# Antibody Fv substitutions against a DUF2283 domain-containing protein

The target is a DUF2283 domain-containing protein from Oscillatoriales.

Target sequence (residues cited without a prefix): MEITVDNAVDAAYIRLSSSEIVDSETVSDDIIFDYDKDDRVIGVEVLRFSRQQLDNLLKTIPFESESQKSELINLWNFKRAIA

Starting Fv (heavy chain H:, light chain L:, each numbered sequentially): VH: EVQLVQSGAEVKKPGASVKVSCKASGYTFTFLLLYWVRQAPGQGLEWIGEIYLDEGKINFNEKFKSRATLTVDTSTSTAYLELSSLRSEDTAVYYCARHAFHEYWGQGTLVTVSS VL: DIQMTQSPSSLSASVGDRVTITCKASQNIDENLAWFQQKPGKAPKGLIRSFGIPDSGVPSRFSGSGSGTDFTLTISSLQPEDFATYYCQQYNSTPRTFGQGTKVEIK

In silico complex, binder last:
Amino acid sequence: MEITVDNAVDAAYIRLSSSEIVDSETVSDDIIFDYDKDDRVIGVEVLRFSRQQLDNLLKTIPFESESQKSELINLWNFKRAIA
Amino acid sequence: EVQLVQSGAEVKKPGASVKVSCKASGYTFTFLLLYWVRQAPGQGLEWIGEIYLDEGKINFNEKFKSRATLTVDTSTSTAYLELSSLRSEDTAVYYCARHAFHEYWGQGTLVTVSS
Amino acid sequence: DIQMTQSPSSLSASVGDRVTITCKASQNIDENLAWFQQKPGKAPKGLIRSFGIPDSGVPSRFSGSGSGTDFTLTISSLQPEDFATYYCQQYNSTPRTFGQGTKVEIK
């Protein structure tokens, strides 16, 4: 899993897997899901990243494993401190 | 599906103004950084300016700052570019675009300025 | 203003070729660069940001690399549908600026 923060637009991208993106869908005000050909969520675009709450992201993102979830938690403070 | 849909083509005389609309659909509008770009016939892309839709912050290319106005109507999920004091050199296709990890572009609006 | 210079201005290549387009910024823009494809009569389409995030429906043969002032778009195996003009854009600072474009023609 990779997390990329673009401070120029206050957005982040959470890449859950390396599959090709074939479709995208807005699922809440700040959250867009990217899907592969098998309708798996493989990426999450997060808008207004500086305003997000970790608990809400943990509830919303369909992690493939507890390991991915833990990885977001561990990276959260680091990425937020840099932003 | 996330889309930006622009208003139709316009024909204007020199000295007039034009107002191009850009309606967002497929997601909640208030979180966009939208920018406007134009492309004169046979030419490259020229950035006009941008608006942060949640706070209304605006940045302009200085070339357009005195003639361009960017506004937003959050109730209709629509952004507007108004360009005044039109000249023949302003003949171009005008695009709105969303600037994030994925770029979404409107279909373009042809503005023709002729006497 | 940050000037963006693309090379080459045009190129011809055969299906299956590896194509490389470069974009040079007049000053450091970190990774704040995007690549676009435009076909005649169509709006530009986002391809790749310098963070390696492809847009929806962008084939894996498209890749971007670089940071600072020198950036590269690579098409690993050119296909007939890749016939288009390609633009880079810096979004590090305002005004945002585009390269002059690179026209890719299929032999």

All structures and binding effects described here are computed predictions, not measurements.

## Heavy-chain loops and CDR-L2

The first candidate carries H:L33I/H:R98L/L:F51L/L:I53F, spread over CDR-H1, CDR-H3 and CDR-L2. The starting Fv, which serves as the template, cannot be placed reliably on the target, so the old residues have no assignable partners. The candidate is inferior by the score. Its placement is also uncertain, leaving no contacts to explain the result.

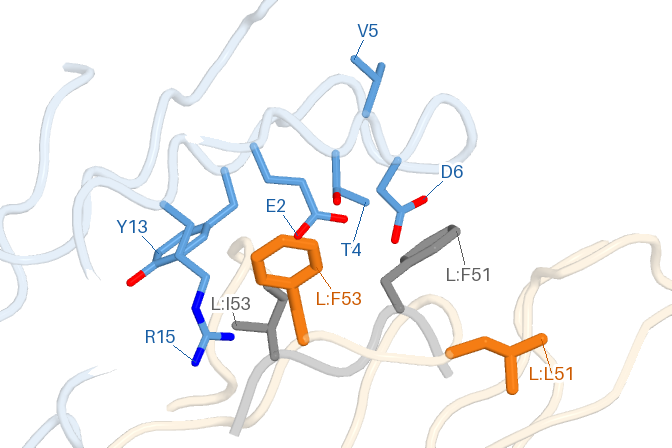
L:I53F and L:F51L with target T4, D6 and Y13, showing old side chains in gray, new ones in orange and target residues in blue. The close-ups each come from a single predicted structure, whose polar contacts are dashed; only those that persist from model to model count as bonds in the text.

H:Y27V/H:Y52M/H:F101L/L:R49K replaces an aromatic residue in each heavy-chain CDR and a light-chain framework arginine, again without known partners. This too is inferior by the score. No dependable binding mode emerges, and the starting Fv remains the template.

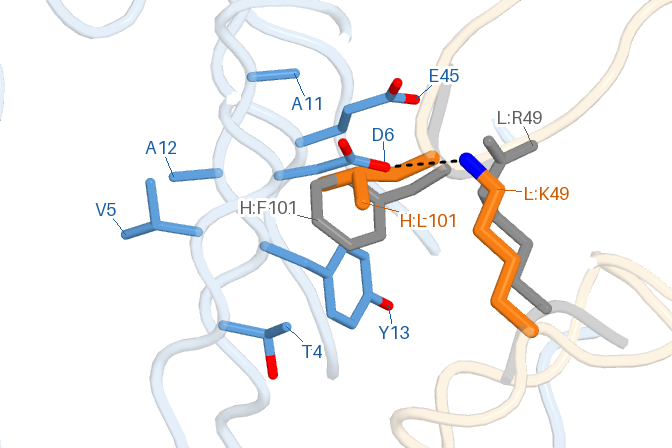
H:F101L and L:R49K with target D6, A11, A12, Y13 and E45.

H:F31R/H:A100G puts a positive charge in CDR-H1 and removes a methyl group from CDR-H3 of the still unplaced Fv. The candidate is far superior by the score and becomes the template. A defined complex now appears: H:R31 forms a salt bridge with target D30 and lies against D29, L47 and R48, while H:G100 only grazes E45. Arginine plausibly suits the acidic D29–D30 loop despite the nearby positive charge of R48. Glycine may also help CDR-H3 settle, and the two effects cannot be separated.

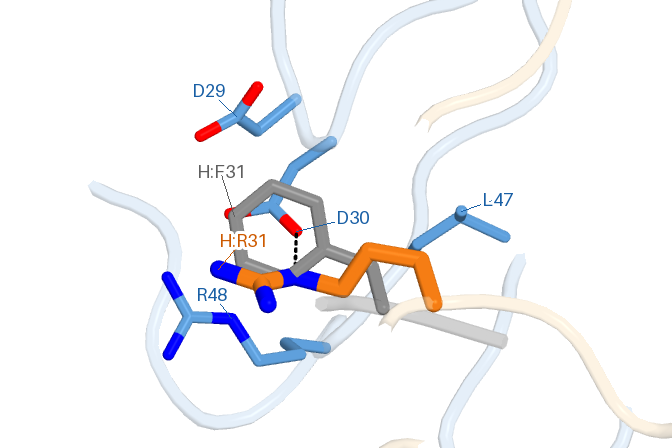
H:F31R with target D29, D30, L47 and R48.

Next in CDR-H1, H:L32F enlarges a residue that has no consistent partner on the target. By the score the candidate is superior, and it is carried forward. H:F32 reaches L47, and H:Y52 gains a hydrogen bond to the V9 backbone. The H:G26–T26 hydrogen bond, H:Y27–I32 packing and H:R98–E45 salt bridge are lost. The larger ring probably covers hydrophobic surface that leucine cannot reach, outweighing those losses.

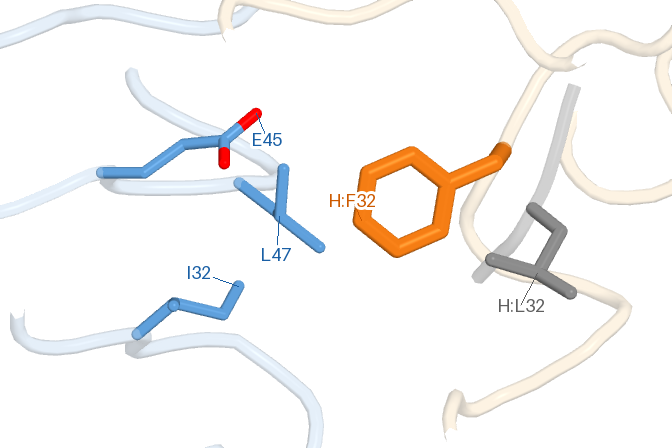
H:L32F with target I32, E45 and L47.

## CDR-L3, CDR-H2 and their neighbours

L:Y91H alters a CDR-L3 residue in marginal contact with target D6. The candidate is level with the template by the score and is not adopted. Histidine makes the same faint contact, suggesting that either ring serves here.

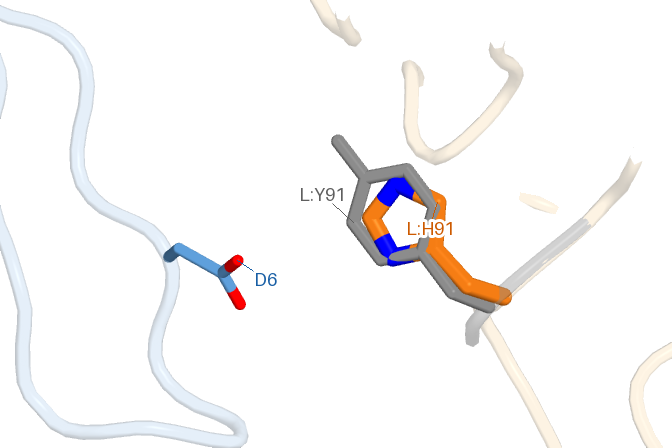
L:Y91H with target D6.

H:Y52P/H:F101V/L:F51R/L:S56D changes three loops. In CDR-H2, H:Y52 rests on V9 and hydrogen-bonds to its backbone. In CDR-H3, H:F101 sits among T4, D6, A11, A12, Y13 and E45, with a backbone hydrogen bond to E45. In CDR-L2, L:F51 touches T4 and L:S56 skims I21, V22 and D23.

The combination is far inferior by the score. The binding mode shifts: H:P52 leaves V9, H:V101 retains only Y13 and E45, L:R51 merely brushes E2, and L:I53 loses T4. L:D56 stays peripheral. Losing three aromatic side chains from the interface is a likely cause, although no single substitution can be blamed.

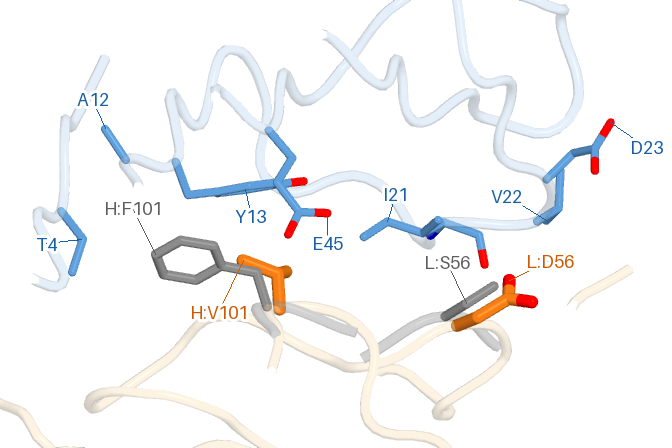
H:F101V and L:S56D with target A12, Y13, I21, D23 and E45.

L:Y91I returns to the tyrosine at the edge of D6, this time with a branched aliphatic side chain. The result is inferior by the score. Isoleucine has no persistent target contact. So faint a lost contact explains little, but the tolerance of histidine suggests that a flat ring helps support the surrounding loops.

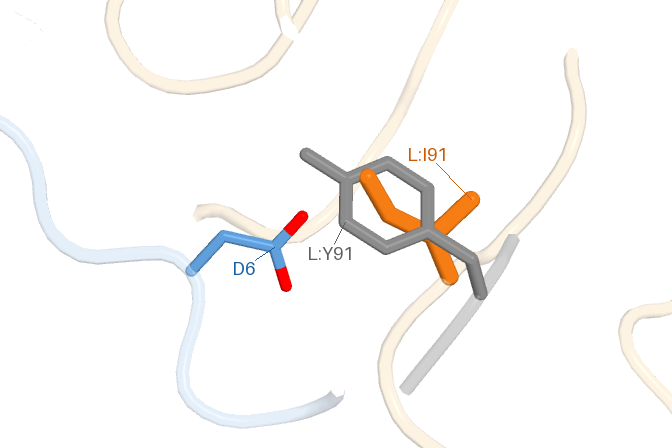
L:Y91I with target D6.

H:F32L/H:L33I/H:D54E/L:I53T includes a reversal at position 32. In the template, H:F32 contacts L47, H:L33 contacts V9, H:D54 grazes R48, and L:I53 lies across T4 and Y13. The candidate proves inferior by the score.

H:E54 forms salt bridges with R48 and R51, and H:I33 keeps V9, but H:L32 loses L47 and L:T53 loses T4. The H:G26–T26 and H:R98–E45 interactions return, the H:Y52 hydrogen bond disappears, and H:E1 approaches the similarly charged D23. The result fits the earlier preference for phenylalanine at 32, and shows that added salt bridges do not guarantee a better prediction.

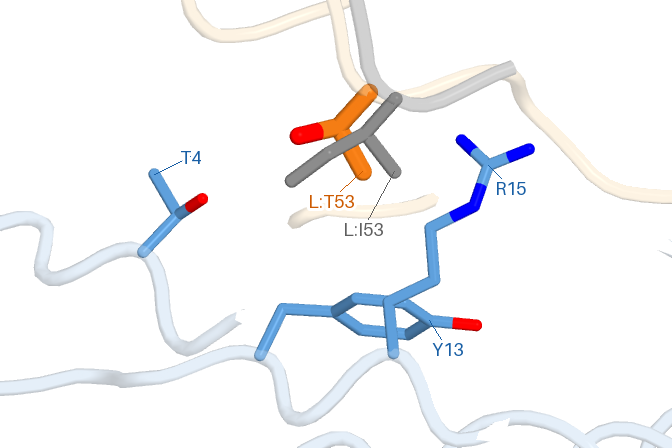
L:I53T with target T4, Y13 and R15.

H:L53P introduces proline at a CDR-H2 position with no regular target partner. The score is essentially unchanged, and the template stays. Proline makes no lasting contact either, while neighbouring H:Y52 loses both its packing and its hydrogen bond with V9. Those interactions may therefore contribute little, or their loss may be offset by a stiffer loop.

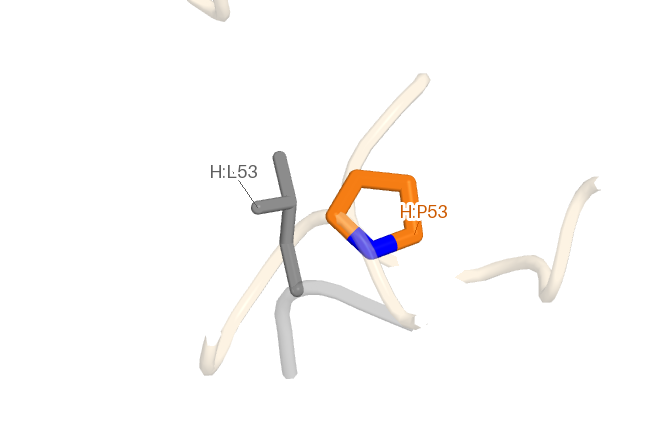
H:L53P, with no target residue close enough to be drawn.

## CDR-H3 and the target strands

H:H99D replaces the CDR-H3 histidine that hydrogen-bonds to D6 and leans on V9. By the score it is far inferior, and the Fv can no longer be positioned with confidence. A carboxylate beside D6 would be expected to replace a favorable polar interaction with repulsion.

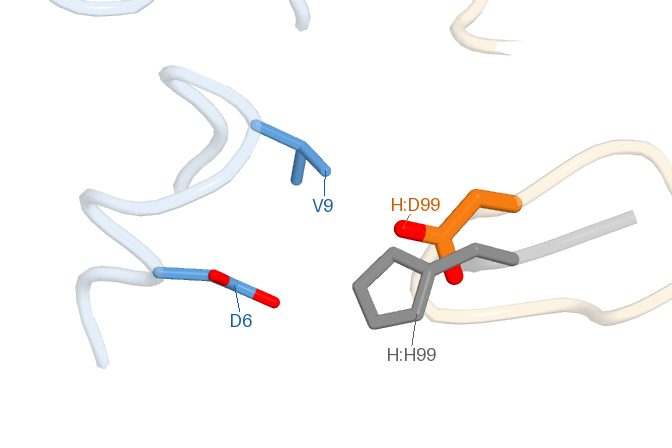
H:H99D with target D6 and V9.

H:Y52R exchanges the tyrosine that contacts V9 and its backbone for a long, charged side chain. The candidate is comparable by the score and is set aside. Arginine keeps the V9 packing and hydrogen-bonds to the backbones of both A8 and V9. Its aliphatic stem and polar tip seem to stand in for the ring and hydroxyl without net benefit.

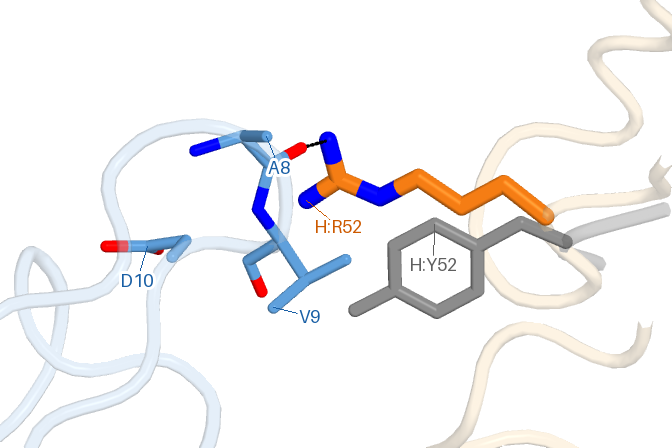
H:Y52R with target A8, V9 and D10.

H:F101Y adds a hydroxyl to the ring surrounded by T4, D6, A11, A12, Y13 and E45. This candidate is far inferior by the score. Tyrosine keeps its contacts with A11, A12, Y13 and E45, but trades packing against T4 and D6 for hydrogen bonds to T4 and the D6 backbone. The site probably fits phenylalanine closely, so that the new bonds cannot repay the crowding or the cost of stripping water from the hydroxyl.

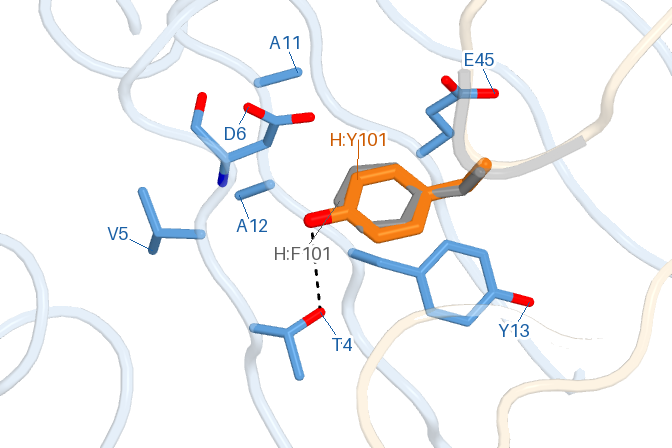
H:F101Y with target T4, D6, A11, A12, Y13 and E45.

L:I53K places a charge where isoleucine covers T4 and Y13. The score does not distinguish it from the template, which is retained. Lysine gives up both contacts and only brushes R15, implying that this CDR-L2 packing is dispensable.

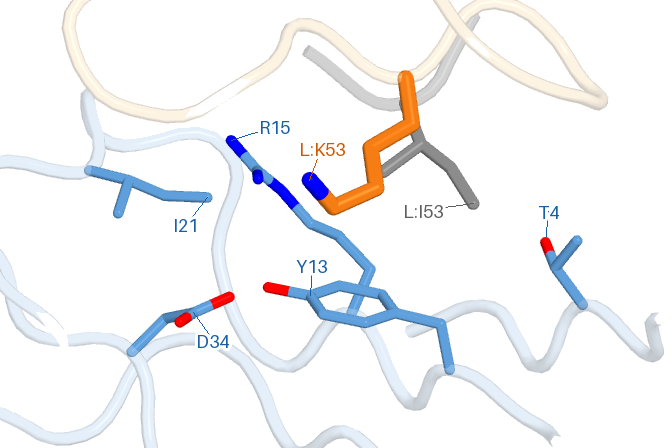
L:I53K with target T4, Y13 and R15.

## The interface rim and centre

H:T28I/H:D54E/L:D55Q/L:Y91H acts on four loops. In CDR-H1, H:T28 touches and hydrogen-bonds to D29. H:D54 and L:Y91 lightly touch R48 and D6, respectively, and L:D55 in CDR-L2 has no stable partner. The candidate is superior by the score and becomes the template.

H:I28 stays against D29 without the hydrogen bond, while H:E54 lies along R48 and forms a salt bridge with R51. L:Q55 remains unengaged, L:H91 stays marginal, and framework L:S60 gains packing and hydrogen bonds with E20. Glutamate's longer reach and the removal of a light-chain negative charge facing an acidic target may both help. Neither is isolated: H:D54E also occurred in an inferior combination, and only L:Y91H was tested alone, with no clear effect.

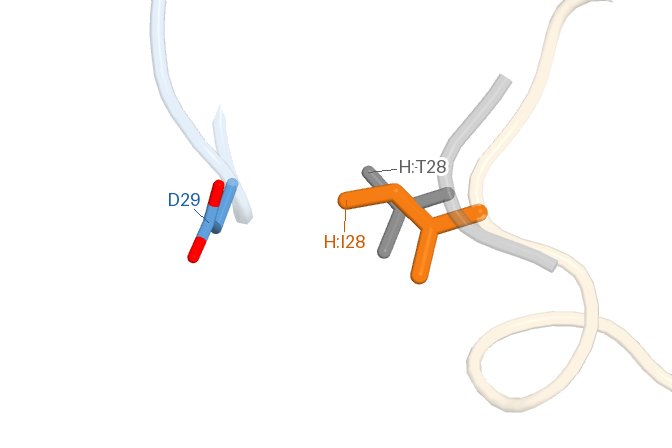
H:T28I with target D29.

H:L33I/L:R96Y pairs a change at the leucine touching V9 with one at a CDR-L3 arginine that has no sustained target contact. The pair is far inferior by the score. H:I33 still touches V9 and L:Y96 finds no partner, but H:K57 loses its hydrogen bond to the A8 backbone. These small changes hardly account for the size of the drop. Altered loop packing or the loss of positive charge may contribute.

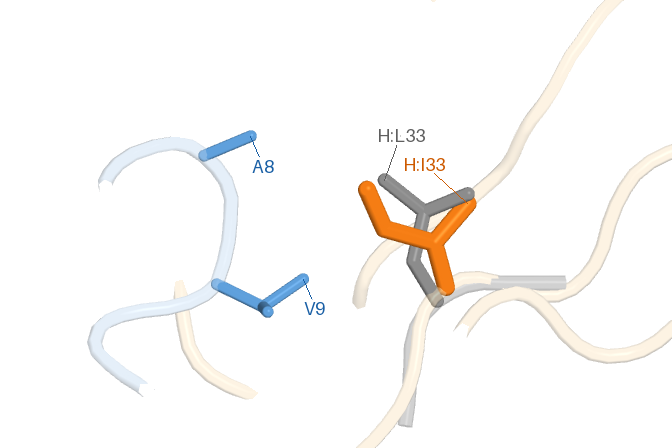
H:L33I with target A8 and V9.

H:H99D is now applied to the updated template, where histidine still engages D6 and V9. It is again far inferior by the score. This time the model shows the aspartate close to D6, with the hydrogen bond and V9 packing gone, supporting charge repulsion as the explanation on both templates.

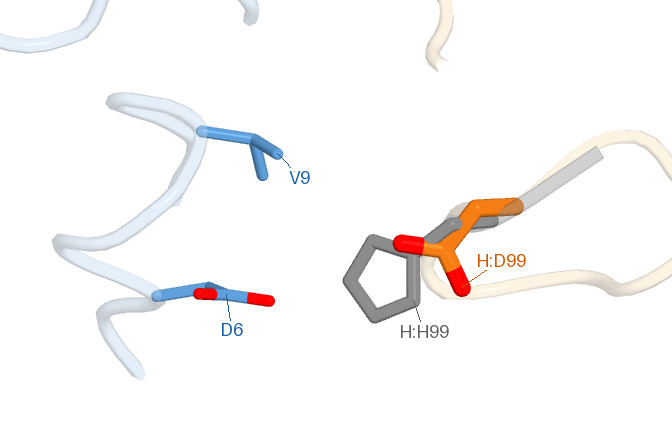
H:H99D with target D6 and V9.

H:F32Q/H:Y52F/H:F101S/L:G52Y redistributes aromatic and polar groups. H:F32 covers I32 and L47, H:Y52 touches V9 and bonds to its backbone, H:F101 fills its site between T4 and E45, and the L:G52 backbone in CDR-L2 hydrogen-bonds to R15. The score places the candidate as far inferior.

H:Q32 keeps only L47, and H:F52 keeps V9 without the hydrogen bond. H:S101 hydrogen-bonds to E45 and touches Y13 but abandons T4, D6, A11 and A12, while L:Y52 trades R15 for packing and a hydrogen bond with E2. H:R31 gains a salt bridge with D29 but leaves L47 and R48, H:H102 gains I21, and L:F51 loses T4. Lost hydrophobic packing, especially at H:101, is a plausible cause, though the substitutions are not separated.

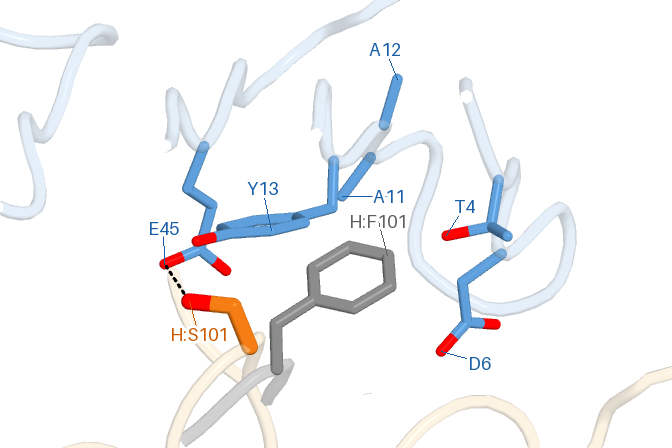
H:F101S with target T4, D6, A11, A12, Y13 and E45.

## What the predictions favor

The best design carries H:T28I/H:F31R/H:L32F/H:D54E/H:A100G/L:D55Q/L:Y91H. It is far superior to the starting Fv by the score, and its interface is predicted with confidence.

Final Fv: VH: EVQLVQSGAEVKKPGASVKVSCKASGYIFTRFLLYWVRQAPGQGLEWIGEIYLEEGKINFNEKFKSRATLTVDTSTSTAYLELSSLRSEDTAVYYCARHGFHEYWGQGTLVTVSS VL: DIQMTQSPSSLSASVGDRVTITCKASQNIDENLAWFQQKPGKAPKGLIRSFGIPQSGVPSRFSGSGSGTDFTLTISSLQPEDFATYYCQQHNSTPRTFGQGTKVEIK

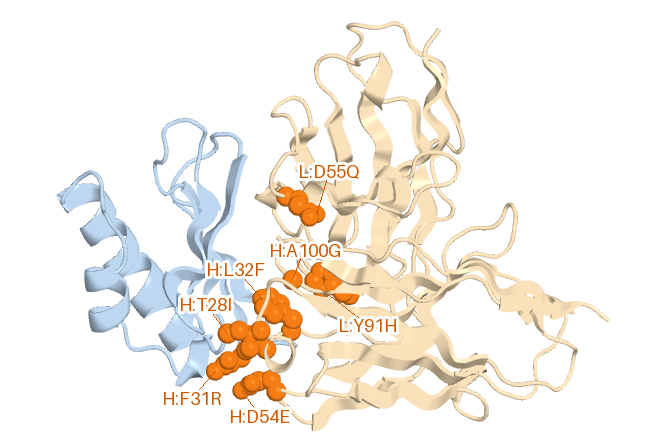
The whole final complex, with the target in pale blue, the binder in pale orange and side chains that differ from the start as orange spheres.

At the centre, the predictions favor phenylalanine at H:101 against the target strands around A11, A12 and Y13, and histidine at H:99 beside D6 and V9. D6 also forms a salt bridge with L:R49, and H:H102 hydrogen-bonds to D34. In CDR-H1, the models favor an aromatic H:32 over target I32 and L47, and arginine at H:31 facing D30, the latter tested only together with H:G100.

At the rim, H:E54 complements target R48 and R51, although its separate benefit is unproven. H:L33, H:Y52 and H:K57 meet the A8–V9 loop, while CDR-L2 and the adjoining framework contact T4, Y13, R15, E20 and I21. Some positions are permissive: H:52 accepts arginine, H:53 proline, L:53 lysine and L:91 histidine.

The predictions argue against a negative charge at H:99, a hydroxyl on the H:101 ring and isoleucine at L:91. Smaller residues at H:101 and isoleucine at H:33 appear only in inferior combinations and warrant caution. Overall, predicted binding to this target favors close-fitting aromatic packing and complementary charge, and extra hydrogen bonds do not make up for disturbing either.